# Reading a nanobody interface one substitution at a time

The target is an archaeal thioredoxin domain-containing protein.

Target sequence: MYDGTDQGYPKILFFSSTHCGPCAPIAEVLKRINFSMFGKKLRIEKISIDIDENRELTQKYQITSVPTLIIADKRLSVNITEEEIIDAVLYAFISSVKI

Starting nanobody, numbered sequentially along the chain: EVQLVESGGGLVQPGGSLRLSCAASGFTSRYSLDYWVRQAPGKGLEWVATITSLGGDTYYVDSVKGRFTISRDNAKKSLYLQMNSLRAEDTAVYYCARLSLEPSSSGLYFELVNYRGQGTLVTVSS

Predicted complex (target, then binder):
Amino acid sequence: MYDGTDQGYPKILFFSSTHCGPCAPIAEVLKRINFSMFGKKLRIEKISIDIDENRELTQKYQITSVPTLIIADKRLSVNITEEEIIDAVLYAFISSVKI
Amino acid sequence: EVQLVESGGGLVQPGGSLRLSCAASGFTSRYSLDYWVRQAPGKGLEWVATITSLGGDTYYVDSVKGRFTISRDNAKKSLYLQMNSLRAEDTAVYYCARLSLEPSSSGLYFELVNYRGQGTLVTVSS
């Protein structure tokens, strides 16, 4: 049985902007799956590309569109689905687990 | 009841090929991913390859890239590992595994559960 909950839970970087219509549905999906499936243990960091303080992170991850999610080493953008997000979270558990 | 059963192991010469199969039964959650790990004699478990259940993305440890291919047949509920260009260092017991996000027994939350089969031995020797 896998039991690496604190060590295995990925951080999710959620790049957004102030005027991003498609960002709201993604924010809702993230909140819902975190509550209903992951016990509120996902750490979701919302990063607005509009804010100068976030310019370095936006450039580091080479963000060219919003919404963009970074989950471990996975990048999700353009027509992001709930299923893709769940797959990326599950893969992050495998990639971080010391076997 | 949940089961993962490996088959297809055996003795093969260096440079040869084998195809491992894994039959999965009793699983009800659609939120999972399948992977192979191996254990060489006297060593710990090493992750080999992963396929995601929903997206079908594949990932490999560097030492097998270009030689091994993971695949899945959802209709047959089977996971496969095609192993080509086998080397002596690939000798190991190979286990199929599944990381599954499942409703808890109370039904109030989900839990991550990792399943692993009994293994199938692959020996690569001249």
């Amino acid at each position: 049985m896998y039991d690496g909950t604190d060590q295995g839970y990925p951080k999710i970087l959620f790049f957004s902007s102030t005027h991003c219509g498609p960002c709201a549905p993604i924010a809702e999906v993230l909140k819902r799956i975190n509550f209903s499936m992951f016990g509120k243990k996902l750490r979701i960091e919302k990063i607005s590309i509009d804010i100068d303080e976030n310019r370095e992170l936006t450039q580091k991850y080479q963000i060219t569109s919003v919404p963009t999610l970074i989950i471990a080493d996975k990048r999700l953008s353009v027509n992001i689905t709930e299923e893709e997000i769940i797959d990326a979270v599950l893969y992050a558990f495998i990639s971080s687990v010391k076997i | 009841e949940v089961q993962l059963v490996e088959s297809g192991g055996g003795l093969v010469q260096p440079g040869g090929s084998l195809r491992l199969s894994c039959a999965a039964s009793g699983f009800t959650s659609r939120y999972s991913l399948d992977y192979w790990v191996r254990q060489a004699p006297g060593k710990g478990l090493e992750w080999v390859a992963t396929i995601t259940s929903l997206g079908g993305d594949t990932y490999y440890v560097d030492s097998v890239k270009g030689r091994f291919t993971i695949s899945r047949d959802n209709a047959k509920k089977s996971l496969y590992l095609q192993m080509n260009s086998l080397r002596a260092e690939d000798t190991a017991v190979y286990y199929c595994a599944r990381l599954s996000l499942e409703p808890s027994s109370s039904g109030l939350y989900f839990e991550l559960v990792n399943y692993r089969g009994q293994g199938t031995l692959v020996t690569v020797s001249s």

All structures and binding effects described here are predicted by computation, and none has been measured in a laboratory.

## 1. Gly55→Thr

Gly55, in the binder's CDR2 loop, makes a backbone hydrogen bond to target Asp87. In the prediction, variant Gly55→Thr behaves as a greatly improved binder compared with the start, and it becomes the current lead.

Threonine keeps the backbone bond, adds a side-chain hydrogen bond to Asp87 and packs against target Glu83 and Glu84. Among other shifts, binder Thr52 gains a hydrogen bond to Asp87, while binder Tyr59 loses its bond to target Lys74. The benefit plausibly comes from covering helix surface that glycine leaves bare.

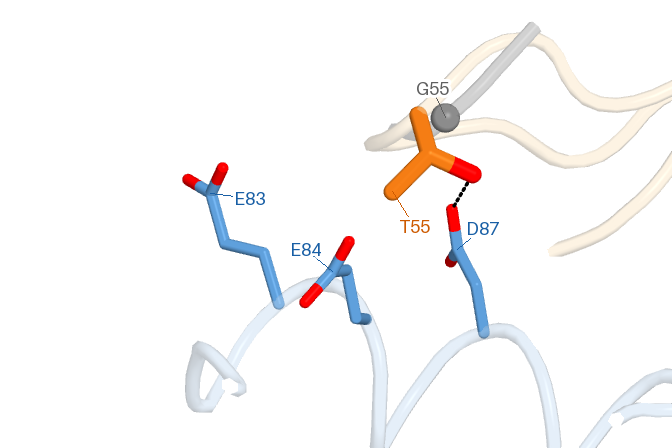
Gly55→Thr, with the old residue in gray, the new side chain in orange, and target Glu83, Glu84 and Asp87 in blue. Each close-up shows one of several predicted models, with close polar atoms joined by dashes; some don't hold up in repeat predictions, and the text doesn't count them.

## 2. Asn114→Asp

Binder Asn114, in CDR3, has no lasting contact with the target. For Asn114→Asp, the model expects binding to hold.

The aspartate only grazes target Met1 and Tyr2, and binder Tyr35 picks up contact with Met1. A charge at the rim with no evident partner probably has little to offer. The current lead stays.

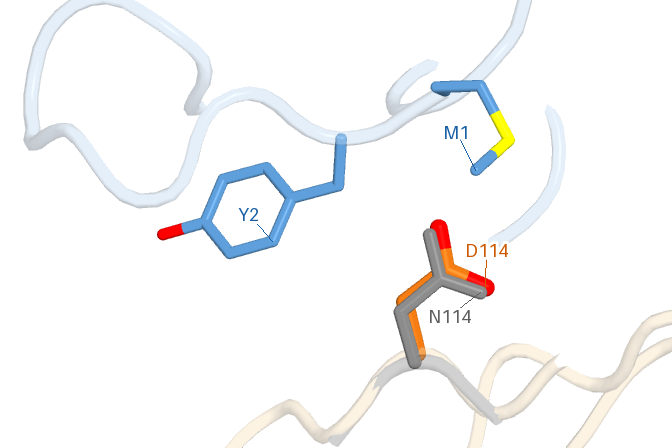
Asn114→Asp beside target Met1 and Tyr2.

## 3. Thr55→Val

Binder Thr55 rests on target Glu83 and Glu84 and hydrogen-bonds to Asp87 through both backbone and side chain. Incorporating Thr55→Val is predicted to boost affinity, and this candidate becomes the current lead.

Valine has nearly the shape of threonine, with a methyl in place of the hydroxyl. It keeps the backbone bond and packs against all three acidic residues. The hydroxyl's bond thus appears dispensable, and both gains at this position probably reflect the fit of a small branched side chain. Even acidic residues offer carbon atoms to pack against.

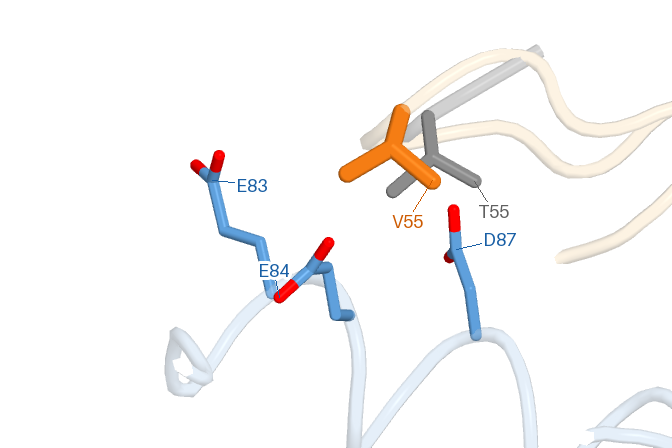
Thr55→Val with target Glu83, Glu84 and Asp87.

## 4. Asn114→Asp

Consider Asn114→Asp again, now with Val55 in place and the binder's asparagine still lacking a steady partner on the target. Relative to the current lead, predicted affinity is neither raised nor lowered.

Asp114 again brushes target Met1 and Tyr2, and binder Leu99 gains contact with Tyr2. The position seems peripheral in either background, and asparagine is retained.

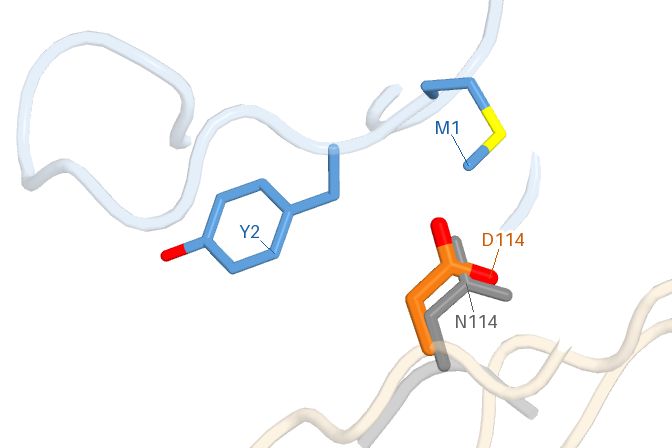
Asn114→Asp, shown with target Met1 and Tyr2.

## 5. Tyr31→Arg

Tyr31, in the binder's CDR1, lies against target Met37 and Ile86. Variant Tyr31→Arg is modelled as a compromised binder and is set aside.

Arginine reaches Met37 but loses Ile86, and the neighbouring salt bridge from binder Arg30 to target Glu83 disappears. A flexible, charged chain probably covers this nonpolar patch less well than a ring, and adjacent arginines may also push each other out of position.

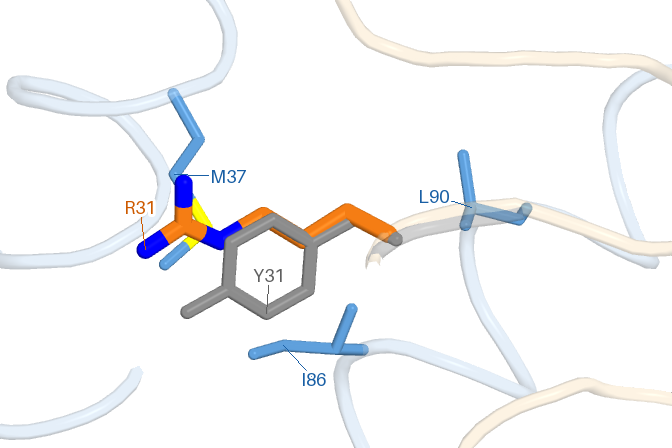
Tyr31→Arg near target Met37, Ile86 and Leu90.

## 6. Tyr59→Asp

Binder Tyr59, in CDR2, packs against target Tyr91. For Tyr59→Asp, the model expects binding to fall sharply.

The aspartate still touches Tyr91 and even hydrogen-bonds to it, but it brings a negative charge close to target Asp73. Binder Thr50 also loses contact with target Ile94. Repulsion and the loss of the broad aromatic face likely outweigh the new bond, so tyrosine stays.

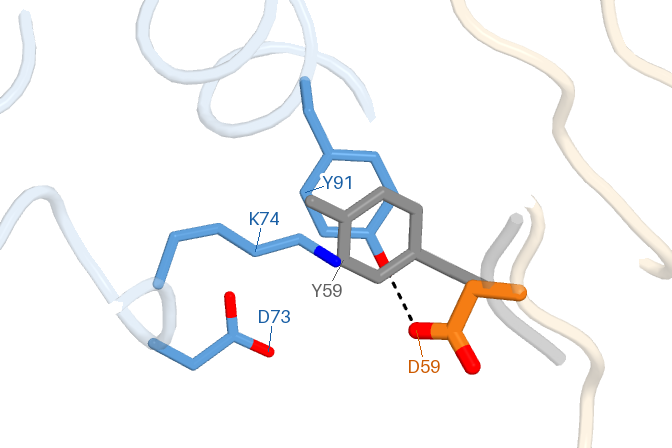
Tyr59→Asp with target Asp73, Lys74 and Tyr91.

## 7. Leu33→Val

Binder Leu33, in CDR1, meets a hydrophobic patch formed by target Leu90, Tyr91 and Ile94. Incorporating Leu33→Val is expected to boost affinity, making this candidate the current lead.

Valine keeps Leu90 and Tyr91 and gives up Ile94, which binder Leu99 now contacts. The shorter side chain may let its neighbours settle more comfortably against the helix. A residue can touch less of the target while the interface as a whole fits better.

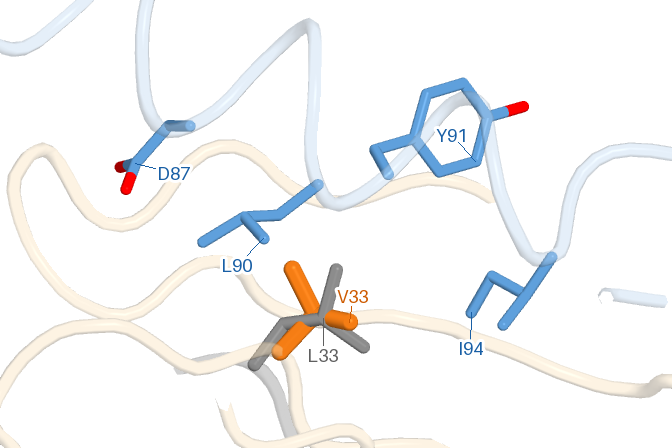
Leu33→Val among target Asp87, Leu90, Tyr91 and Ile94.

## 8. Thr52→His

Consider Thr52→His, at a binder CDR2 position that both packs against target Asp87 and hydrogen-bonds to it. Relative to the current lead, computed affinity is greatly lowered.

Histidine touches target Asp87 and Tyr91 but does not preserve the hydrogen bond. Binder Leu54 loses its backbone bond to Asp87 and its contact with target Ile86, and binder Val55 leaves target Glu83. The bulky ring seems to disturb the whole loop, and the substitution is dropped.

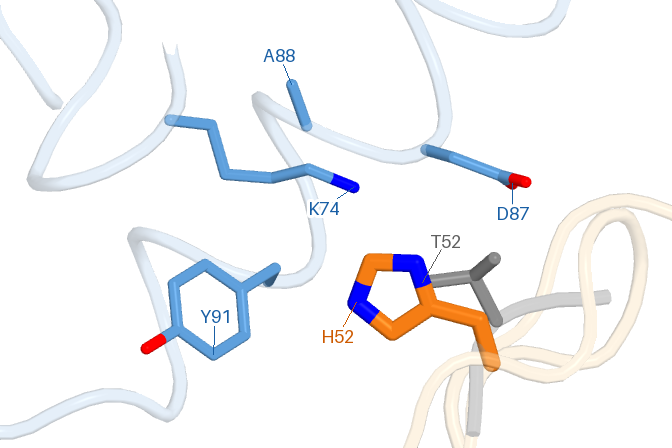
Thr52→His with target Lys74, Asp87, Ala88 and Tyr91.

## 9. Leu112→Ile

Binder Leu112, in CDR3, sits against target Tyr2 and Phe93. Variant Leu112→Ile is predicted to bind about as well as the current lead.

Isoleucine contacts the same aromatic residues, which suggests that this spot accepts either branching pattern in a nonpolar side chain of this size. Leucine remains.

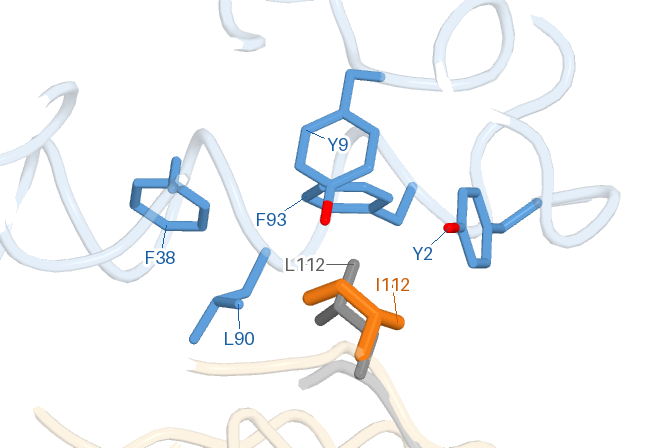
Leu112→Ile among target Tyr2, Tyr9, Phe38, Leu90 and Phe93.

## 10. Ser53→Arg

Binder Ser53, in CDR2, makes only glancing contact with target Asp87. For Ser53→Arg, the model expects binding to hold.

Arginine likewise just skims Asp87 and forms no salt bridge. Opposite charges need suitable geometry to pair, and this side chain may point away. Added contacts from binder Val37 to target Met1 and from binder Leu112 to target Tyr9 bring no evident benefit, and serine is kept.

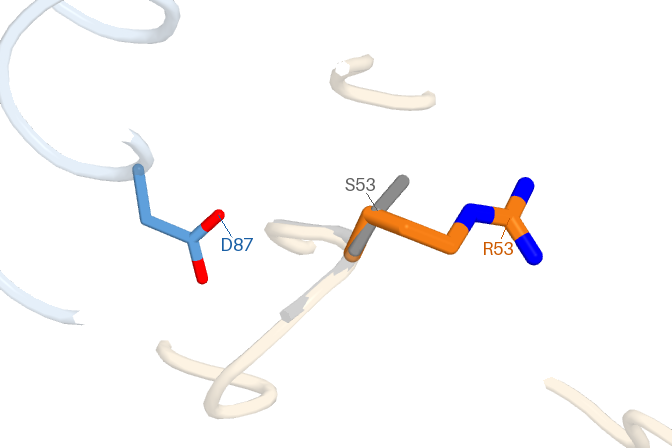
Ser53→Arg beside target Asp87.

## 11. Ser53→Tyr

Ser53→Tyr puts an aromatic ring at the same binder position, on the fringe of target Asp87. Incorporating it is not expected to alter affinity.

Tyrosine, too, scarcely reaches Asp87. With small, charged and aromatic residues all faring alike, this side chain probably lies mostly outside the interface. The current lead is unchanged.

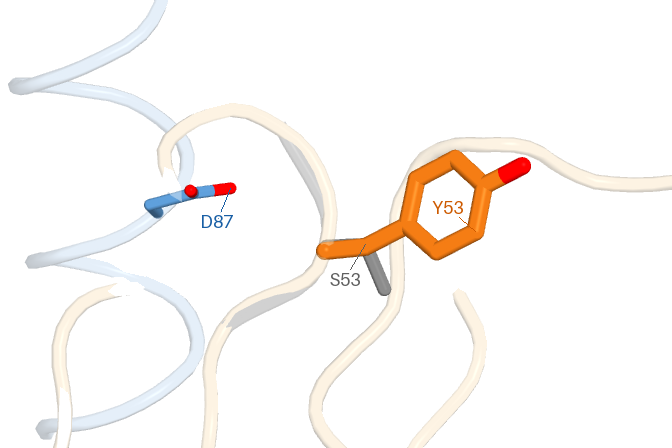
Ser53→Tyr beside target Asp87.

## 12. Leu101→Val

Consider Leu101→Val, which shortens a binder CDR3 residue lying on target Met37 and Phe38. Modelled affinity is neither raised nor lowered relative to the current lead.

Valine keeps Met37 and trades Phe38 for target Leu90. At target Ile94, binder Trp47 gains contact as binder Thr50 loses it. These exchanges of packing may roughly cancel, and the substitution is not carried forward.

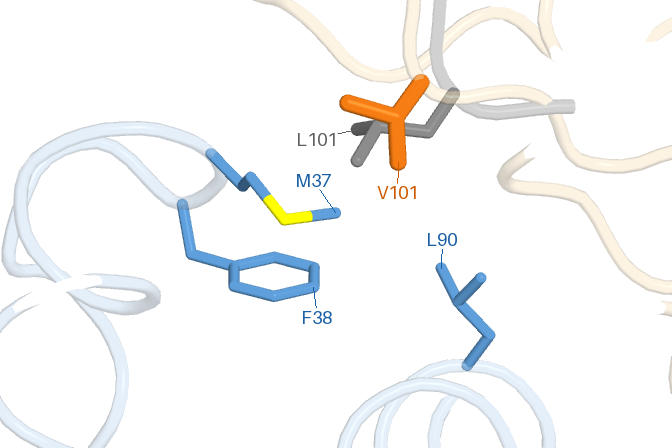
Leu101→Val with target Met37, Phe38 and Leu90.

## 13. Phe110→Leu

Binder Phe110, also in CDR3, leans on target Met37. In the prediction, variant Phe110→Leu behaves as a binder equivalent to the current lead.

Leucine maintains the Met37 contact, so nonpolar bulk seems sufficient here, with or without a ring. Phenylalanine stays in place.

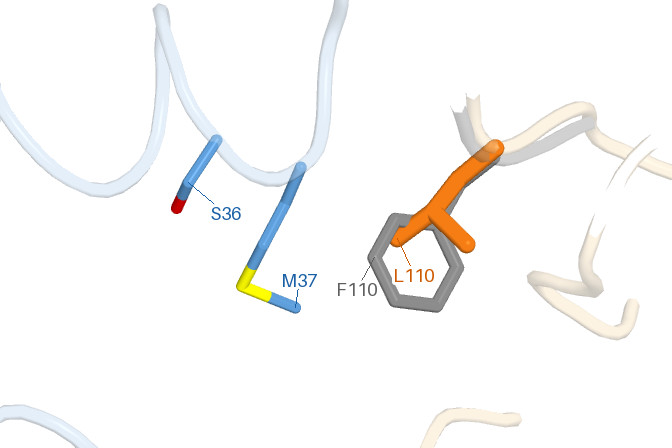
Phe110→Leu near target Ser36 and Met37.

## 14. Thr52→Leu

Binder Thr52 still nestles against target Asp87 and donates a hydrogen bond to it. For Thr52→Leu, the model expects binding to fall steeply.

Leucine packs against target Asp87 and Tyr91, but its side chain cannot hydrogen-bond. This time binder Leu54 and Val55 keep their contacts, so loop disruption cannot be the whole explanation at this position. Histidine and leucine share added bulk and a lost bond to Asp87, and either may be responsible. Threonine is retained.

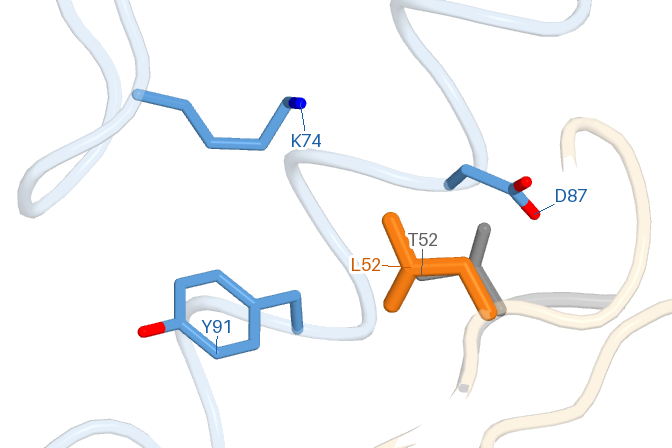
Thr52→Leu with target Lys74, Asp87 and Tyr91.

## 15. Tyr31→His

The ring of binder Tyr31 spans target Met37 and Ile86. Incorporating Tyr31→His is predicted to leave affinity about where it is.

Unlike arginine, histidine preserves both contacts, and the salt bridge from binder Arg30 to target Glu83 survives. A flat ring appears to matter more than tyrosine's hydroxyl. The current lead keeps its tyrosine.

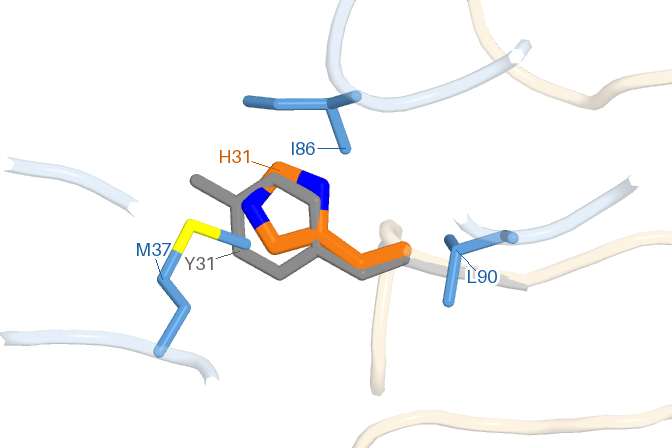
Tyr31→His near target Met37, Ile86 and Leu90.

## 16. Asp34→Asn

Consider Asp34→Asn, which removes the charge from a binder CDR1 residue that does not consistently touch the target. Predicted affinity is level with that of the current lead.

Asparagine also stays clear of the target, which probably explains the indifference, although binder Leu112 gains contact with target Tyr9. The substitution is not adopted.

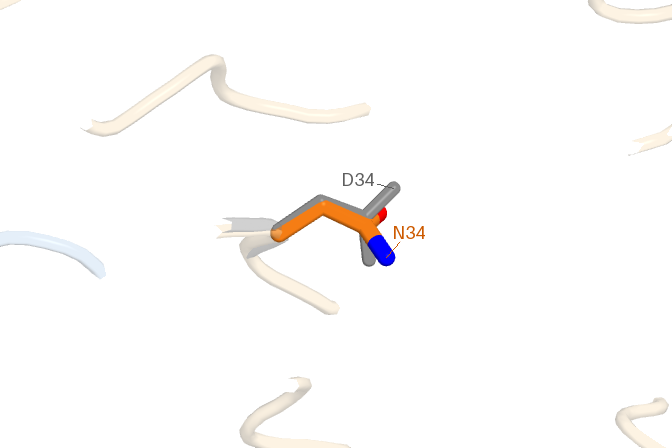
Asp34→Asn, with no target residue near enough to be drawn.

## What this target wants from a binder

The best design overall is candidate 7, which carries Leu33→Val/Gly55→Val, the latter reached by way of threonine. It is predicted to bind far better than the start, and its interface is modelled with confidence.

Final sequence: EVQLVESGGGLVQPGGSLRLSCAASGFTSRYSVDYWVRQAPGKGLEWVATITSLVGDTYYVDSVKGRFTISRDNAKKSLYLQMNSLRAEDTAVYYCARLSLEPSSSGLYFELVNYRGQGTLVTVSS

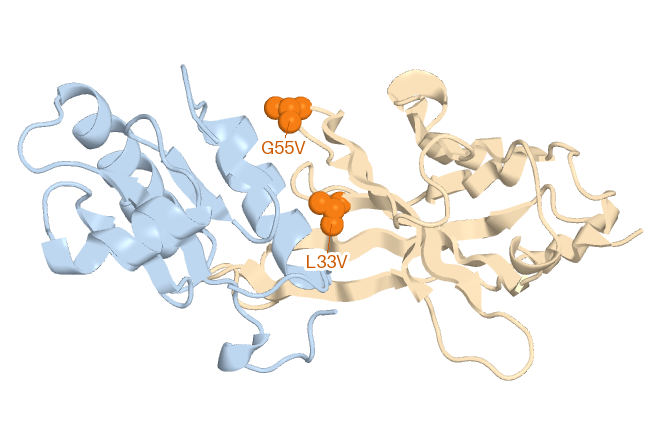
The final complex, with the target in pale blue, the binder in pale orange, and the side chains that differ from the start as orange spheres.

The predictions favor a CDR2 that fits closely against the target's acidic helix face at Glu83, Glu84 and Asp87. Binder Thr52 offers a small hydrogen-bonding side chain to Asp87, and the backbones of binder Leu54 and Val55 bond to the same residue. Position 55 does best with a compact branched side chain. A hydroxyl therefore seems valuable at 52 but unnecessary at 55.

Nonpolar packing carries much of the rest. The favored binder has valine at 33 against target Leu90 and Tyr91, a ring at 31 over target Met37 and Ile86, and tyrosine at 59 against target Lys74 and Tyr91. Binder positions 101, 110 and 112 tolerate the hydrophobic swaps tried. Salt bridges join binder Arg30 to target Glu83 and binder Asp57 to target Lys74, though no candidate tests them directly.

The predictions disfavor bulky replacements at binder position 52, arginine at 31, and a negative charge at 59 near target Asp73. The substitutions tried at binder positions 34, 53 and 114, which have little or no contact with the target, leave expected binding essentially unchanged.